# Tuning a nanobody against a helix-turn-helix domain

The starting nanobody sits against two helical stretches of an antitoxin Xre-like helix-turn-helix domain-containing protein from Salinibacter sp.

Target sequence: MANWDDATANVKIRQGISVALVVRLQELLGLTGAQAARLIGRSRSTYSRHRNQDKELDVPEAERAVRYARLLALAAETL

Starting nanobody: QVQLVESGGGVVQAGGSLRLSCAASGSISSSAIMAWYRQAPGNVRRLVAAINSALGIINYEDSVRGRFTISRDNAENTVSLQMNSLKPEDTAIYYCNVFDLRAVLSGGGDSWGQGTQVTVSS

Predicted complex (target, then binder):
């Protein structure tokens, strides 16, 4: 099991998380662009533009992405 | 970090089949998504297929859907890609990937194999 906890997640959010993480989640999970955009609280057009520019997520976006990944990991470990 | 070793690549005629396997040297957590990517010469590495059995995820790139089948062998800690009806455009280096949802933010959850060449002749 990976070395994951709440303190580690908070440090990564403050250090900056690239939109590339969301792109990896989108492709691996088979999400549409609209679904990936909603995951981080953005419109599809904004997400598409930021993906093309390889931008960092702002803090609220990063918190949403991290929360989503943690919930999926918990679900995988529970099931 | 998990070490990944791909096997099963080779040269095959169009319309043929190959089966790729990826063996992991360590344990793979249930929160890991295992995947195959491929990279053709001069192109970026692109997803081919992904699987996580615990979450019920099986996802394919559109161009391979119906022809390729990803599967996980729990007993051998391997992921396989059955590739049928191969076309010249499937020619690429195929990479095994483990993307651990819990660990990736700490820098330790994204692992790649060295790749195996698949060449489909017309």
């Amino acid at each position: 099991m990976a070395n994951w906890d709440d303190a580690t997640a908070n440090v990564k959010i403050r250090q900056g998380i690239s939109v590339a993480l969301v792109v990896r989640l989108q492709e691996l999970l088979g999400l549409t662009g609209a679904q990936a955009a909603r995951l981080i609280g953005r419109s599809r057009s904004t997400y598409s533009r930021h993906r093309n520019q390889d931008k960092e997520l702002d803090v609220p976006e990063a918190e949403r992405a991290v929360r989503y990944a943690r919930l999926l990991a918990l679900a995988a470990e529970t099931l | 970090q998990v070490q990944l070793v791909e096997s099963g690549g080779g040269v095959v005629q169009a319309g043929g089949s190959l089966r790729l396997s990826c063996a992991a040297s360590g344990s793979i957590s249930s929160s890991a998504i295992m995947a195959w990517y491929r990279q053709a010469p001069g192109n970026v590495r692109r997803l081919v297929a992904a699987i996580n059995s615990a979450l019920g995820i099986i996802n394919y790139e559109d161009s391979v859907r119906g022809r390729f089948t990803i599967s996980r062998d729990n007993a051998e800690n391997t992921v396989s890609l059955q590739m049928n009806s191969l076309k010249p455009e499937d020619t690429a280096i195929y990479y095994c990937n483990v993307f651990d949802l819990r660990a990736v933010l700490s820098g330790g959850g994204d692992s790649w194999g060295q790749g195996t060449q698949v060449t489909v002749s017309s």

Numbering is sequential along each chain, with no antibody scheme. All structures and effects on binding here are computational predictions rather than measurements.

On one side, the nanobody's Ile33, Tyr37, Leu47, Ala50 and Phe99 gather around target Leu28, while its Tyr37, Asn97 and Asp110 make polar contacts with target Arg24. On the other, its Leu55 and Leu101 rest on target Leu72, and its Arg102 pairs with target Glu77. Each mutant is compared with the parent, meaning the best design so far. Swaps always refer to the nanobody.

## 1. What does A103V do in CDR3?

Predicted affinity decreases sharply. Ala103 only grazes target Trp4, and valine finds no steady partner. The nanobody gains contacts with target Leu21, Leu25 and Leu29, but loses its Ser30 hydrogen bond to the backbone of target Ala76 and some packing nearby. The branched side chain may shift how the loop sits.

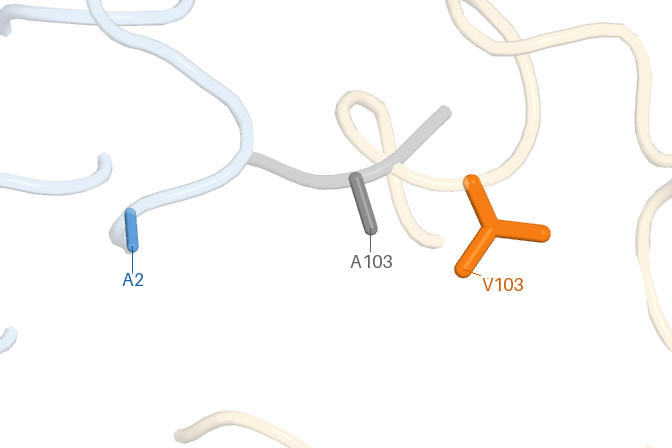
A103V near target Ala2, with the old side chain gray, the new one orange and target residues blue. Dashes in these pictures mark polar contacts in a single prediction; some don't hold up in repeat predictions, and the text doesn't count them.

## 2. How do I33T in CDR1 and A103Y in CDR3 fare together?

The mutant is predicted to bind more weakly. Thr33 still meets target Leu28, with less hydrophobic surface to offer, and Tyr103 reaches target Asn3. The nanobody's Ser30 hydrogen bond disappears again, and its Tyr37 leaves target Leu28. Either swap could be responsible.

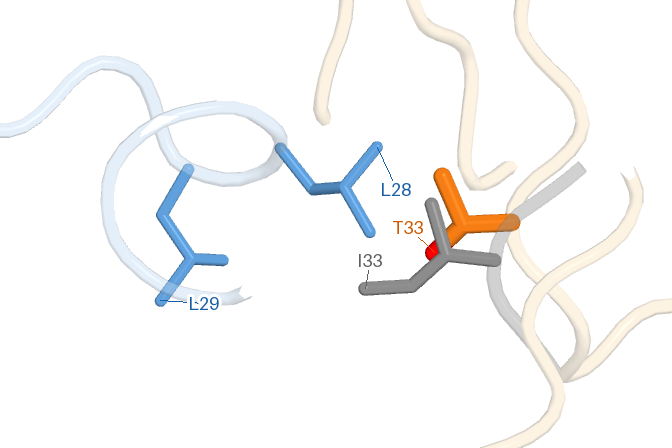
I33T with target Leu28 and Leu29.

## 3. What happens with N52L in CDR2?

Predicted affinity increases, and this mutant becomes the parent. Asn52 has no steady contact, whereas leucine lies against target Leu72, and the nanobody's Asn59 settles onto target Leu29 and Gly30. A nonpolar side chain probably suits this leucine-rich surface better than an amide, which is costly to bury without hydrogen-bond partners.

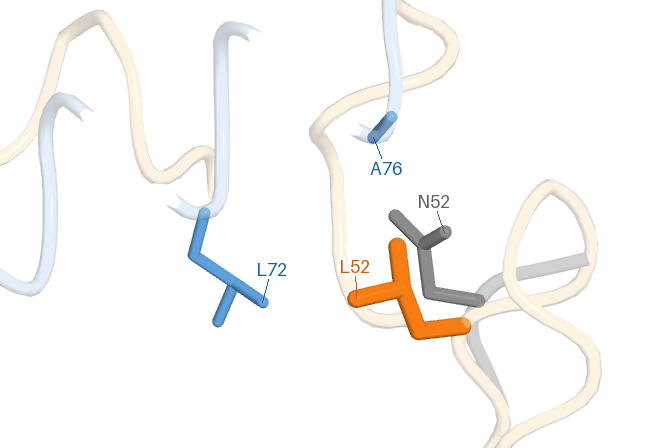
N52L with target Leu72 and Ala76.

## 4. How does S31D play out in CDR1?

The swap is predicted to be strongly deleterious. In the parent, Ser31 touches target Ala73 and hydrogen-bonds to target Glu77. Aspartate keeps only the Ala73 contact, which the nanobody's Leu101 now loses. Repulsion between the new carboxylate and target Glu77 is the likely cause.

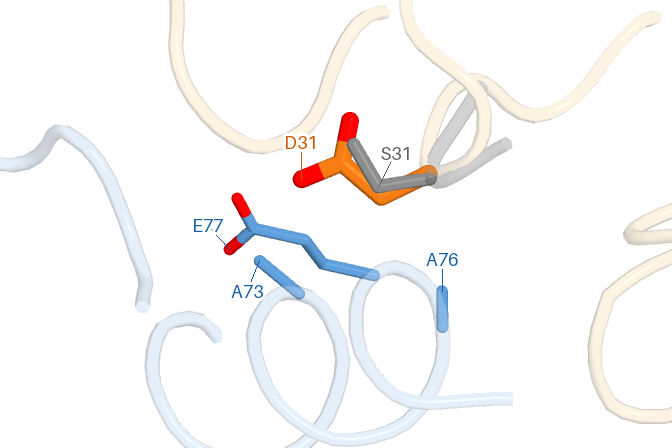
S31D with target Ala73, Ala76 and Glu77.

## 5. What comes of S29R, L52I and L101R, one in each CDR?

The mutant badly underperforms in silico and cannot be placed reliably on the target. Ser29 has no steady contact in the parent, but Leu52 and Leu101 both cover target Leu72, with Leu101 also on target Ala73. Arginine's charge could be unwelcome on that nonpolar patch, though the three effects cannot be separated.

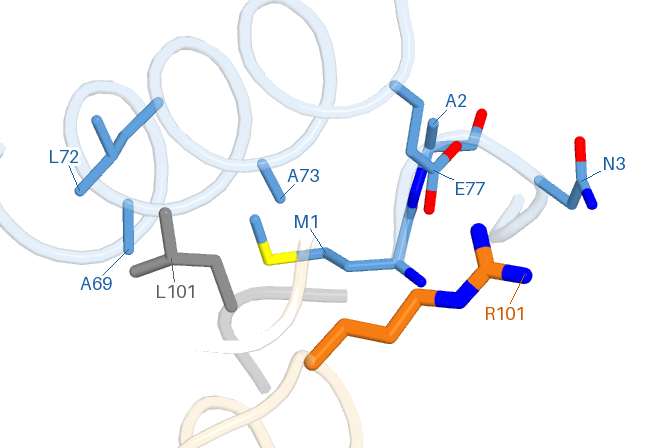
L101R with target residues including Ala69, Leu72, Ala73 and Glu77.

## 6. What about I33V in CDR1 with L52I in CDR2?

Predicted affinity decreases. The shorter Val33 keeps target Leu28 but no longer reaches target Leu29, which Ile52 only brushes. Both Ile52 and the nanobody's Leu55 come away from target Leu72. Since both swaps remain hydrophobic, length and branching appear to matter here.

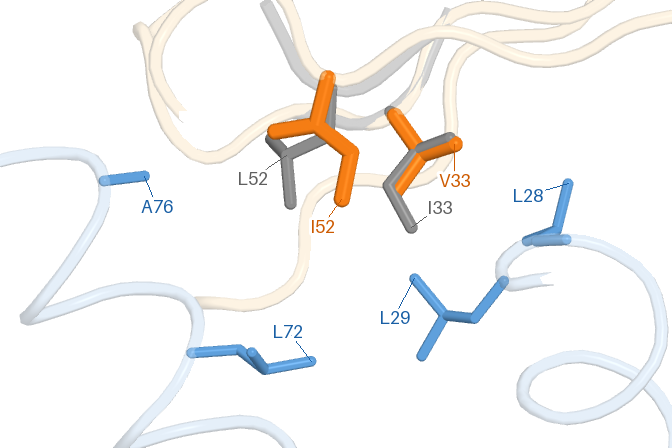
I33V and L52I with target Leu28, Leu29, Leu72 and Ala76.

## 7. How does CDR3 respond to N97G and F99A?

The pair is predicted to destabilize the complex severely, and no trustworthy binding arrangement emerges. Glycine removes the amide that hydrogen-bonds to target Arg24, and alanine removes the ring lying on target Arg24 and Leu28. Together they probably hollow out this part of the interface.

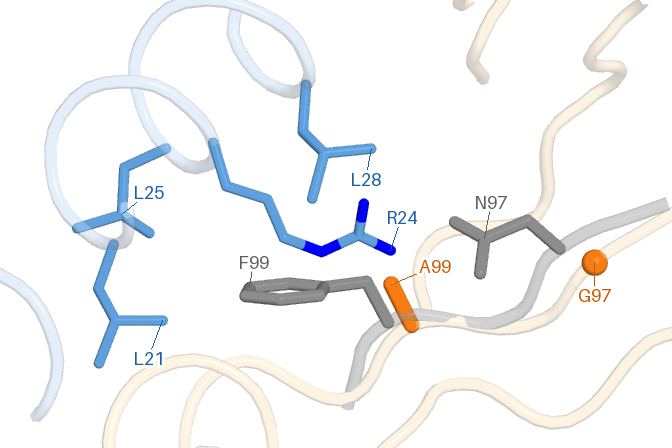
N97G and F99A with target Leu21, Arg24, Leu25 and Leu28.

## 8. What do S30N and A35M do in CDR1?

Together they are predicted to be neutral, so the parent stays. Asn30 loses serine's hydrogen bond to the backbone of target Ala76, while Met35 reaches target Arg24, where alanine merely skims target Leu28. The nanobody's Leu52 and Leu55 leave target Leu72, but its Leu52 and Ile57 gain packing on target Leu28. Gains and losses may cancel.

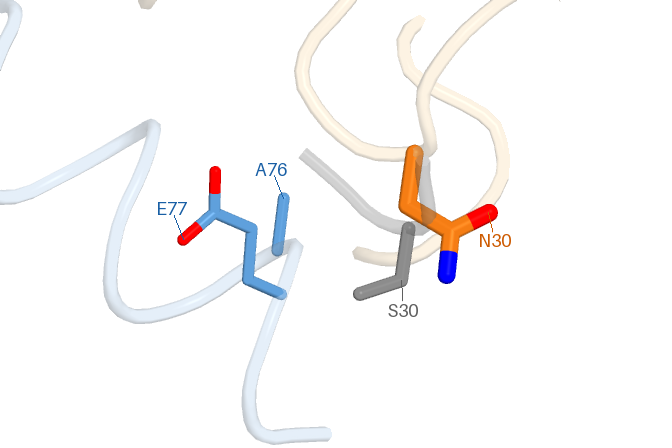
S30N with target Ala76 and Glu77.

## 9. What follows from A103S, L105D and S106D in CDR3?

This mutant is predicted to bind more tightly and is the new parent. Asp105 preserves leucine's contact with target Val66 and adds a salt bridge to target Arg70. Position 106, previously unengaged, forms a salt bridge with target Arg14 and a backbone hydrogen bond with target Gln15. Position 103 has no steady partner before or after.

The nanobody's Leu101 and Val104 also gain packing on target Ala69. Matching acids to nearby arginines is a plausible explanation, but no swap is tested alone.

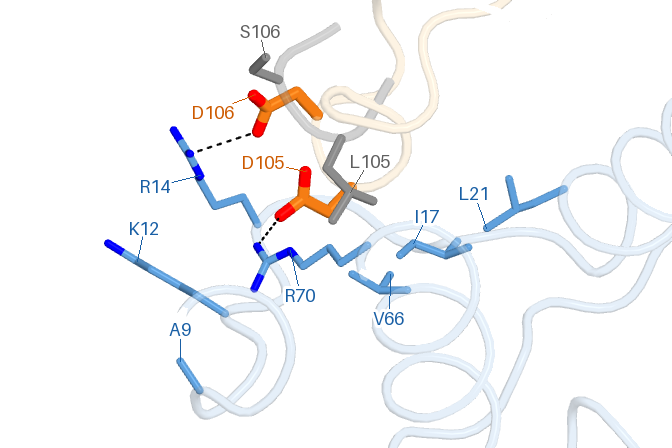
L105D and S106D with target residues including Arg14, Val66 and Arg70.

## 10. What is the effect of S31G in CDR1?

Predicted affinity is essentially unchanged, and the parent keeps serine. Glycine cannot make the side-chain hydrogen bond to target Glu77, but the nanobody's Ser29 supplies one instead. Set beside S31D, this suggests that introducing a negative charge costs more than losing the hydroxyl.

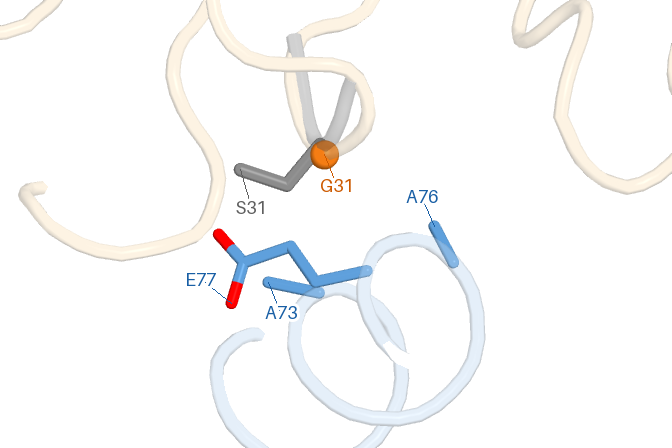
S31G with target Ala73, Ala76 and Glu77.

## 11. Where does I57L in CDR2 lead?

The swap is predicted to be neutral and is not adopted here. Isoleucine and leucine both make only glancing contact with target Leu29, so moving the branch point presumably changes little.

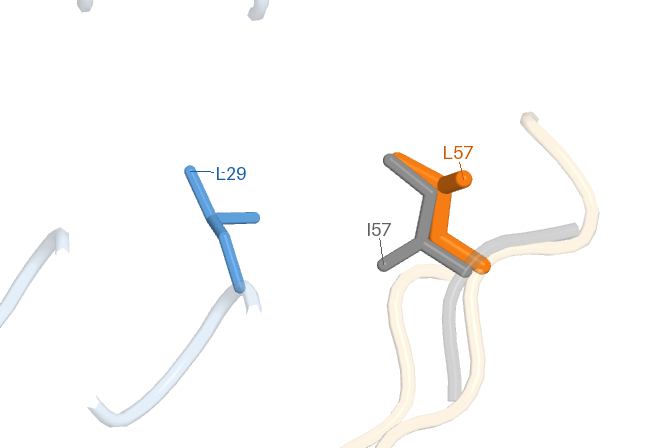
I57L beside target Leu29.

## 12. How do L55D in CDR2 and R102L and D110T in CDR3 combine?

Predicted affinity falls steeply, with no reliable placement on the target. Aspartate brings charge to where Leu55 covers target Ala75, Ala76 and Leu79. The other swaps remove the charges that pair Arg102 with target Glu77 and Asp110 with target Arg24. Any of these could contribute.

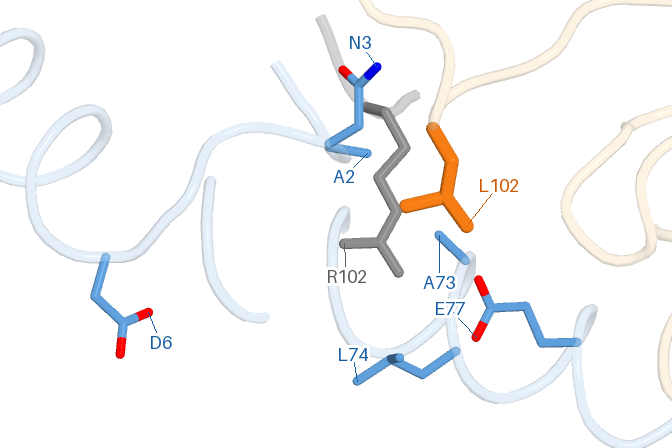
R102L with target residues including Ala73, Leu74 and Glu77.

## 13. What if I57L in CDR2 comes with G108S in CDR3?

The mutant outperforms the parent in silico, and both swaps carry forward. Leu57 still just brushes target Leu29, position 108 has no steady contact as either residue, and the nanobody's Leu47 loses target Glu27. These contacts do not explain the gain. Because I57L alone is neutral on the same parent, G108S or the combination seems responsible, perhaps by restraining the loop.

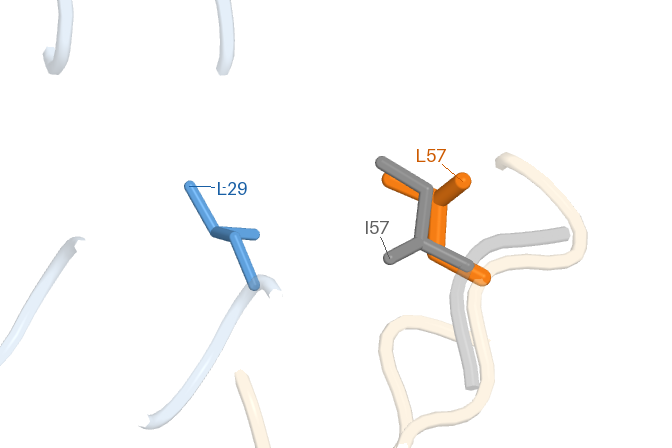
I57L next to target Leu29.

## 14. What does F99L do in CDR3?

It is predicted to bind far more weakly. Phenylalanine lies against target Arg24 and Leu28, whereas leucine barely reaches the arginine and loses the other contact. The broad, flat ring seems to span this site in a way that a smaller aliphatic side chain cannot.

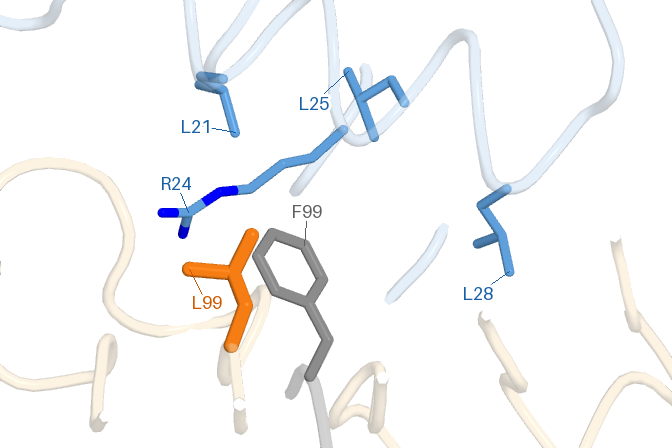
F99L with target Leu21, Arg24, Leu25 and Leu28.

## 15. How do L52N in CDR2 and F99V in CDR3 fare?

The pair is predicted to be deleterious. Restoring Asn52 gives up the packing on target Leu72, and Val99 holds target Leu28 but not Arg24. The nanobody's Leu55 also leaves target Leu79. The setback is milder than with F99L, possibly because valine keeps the Leu28 contact, though the second swap clouds the comparison.

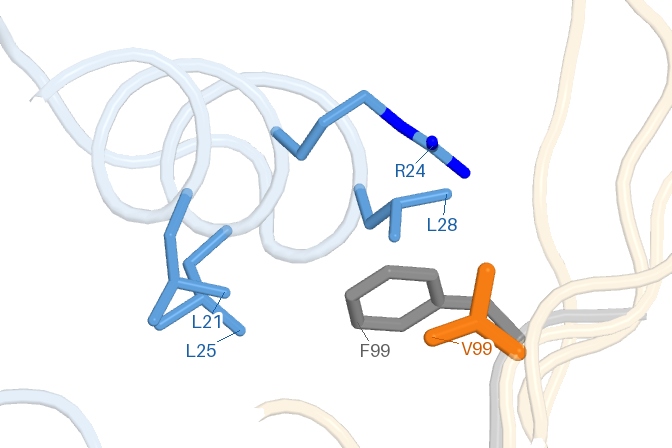
F99V with target Leu21, Arg24, Leu25 and Leu28.

## 16. What results from L57I and N59P in CDR2 with L101F in CDR3?

The mutant is predicted to destabilize the complex greatly, and its position on the target is uncertain. L57I reverses a swap at a marginal contact. Proline removes Asn59's hydrogen bond to the backbone of target Glu27 and may distort the nanobody's strand. Phenylalanine could crowd the space Leu101 fills against target Ala69, Leu72 and Ala73. The individual costs are unknown.

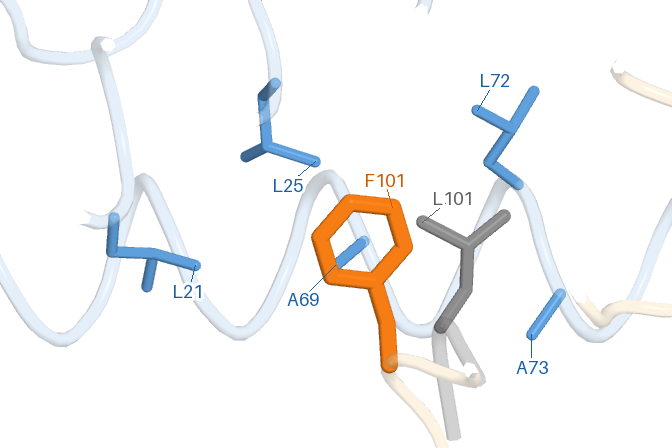
L101F, laid onto the parent's pose, with target Leu21, Leu25, Ala69, Leu72 and Ala73.

## The resulting design

The best design is mutant 13, which carries N52L, I57L, A103S, L105D, S106D and G108S. Its modelled interface is confident, and it is predicted to bind far more tightly than the starting nanobody.

Final sequence: QVQLVESGGGVVQAGGSLRLSCAASGSISSSAIMAWYRQAPGNVRRLVAAILSALGLINYEDSVRGRFTISRDNAENTVSLQMNSLKPEDTAIYYCNVFDLRSVDDGSGDSWGQGTQVTVSS

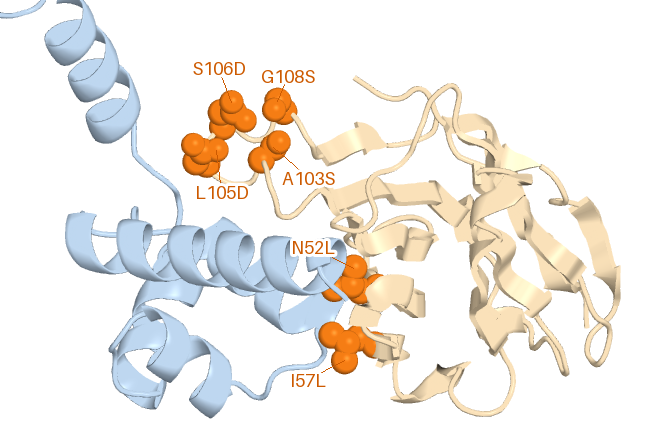
The whole final complex, with the target pale blue, the nanobody pale orange and side chains that differ from the start as orange spheres.

## What this target wants

The predictions favor well-fitted hydrophobic cover on two patches. Around target Leu28 and Leu29, that means the nanobody's Ile33, Tyr37 and especially the ring of Phe99, whose loss is costly even on its own. From target Ala69 to Leu79, it means leucines at nanobody positions 52, 55 and 101, with the 52 swap supported by a test of its own.

Around these patches, they favor complementary polar groups: the nanobody's Tyr37, Asn97 and Asp110 for target Arg24, Asn59 for the backbone of target Glu27, Ser31 and Arg102 for target Glu77, and Asp105 for target Arg70. Most of this evidence comes from modelled contacts and combined swaps, and the Asp106 salt bridge is not among the final design's steady contacts.

The predictions argue against an acid at nanobody position 31, a smaller side chain at 99, and valine or possibly other bulky residues at 103. More tentatively, they disfavor shortening Ile33, putting charge on the hydrophobic patches and removing the salt bridges around them.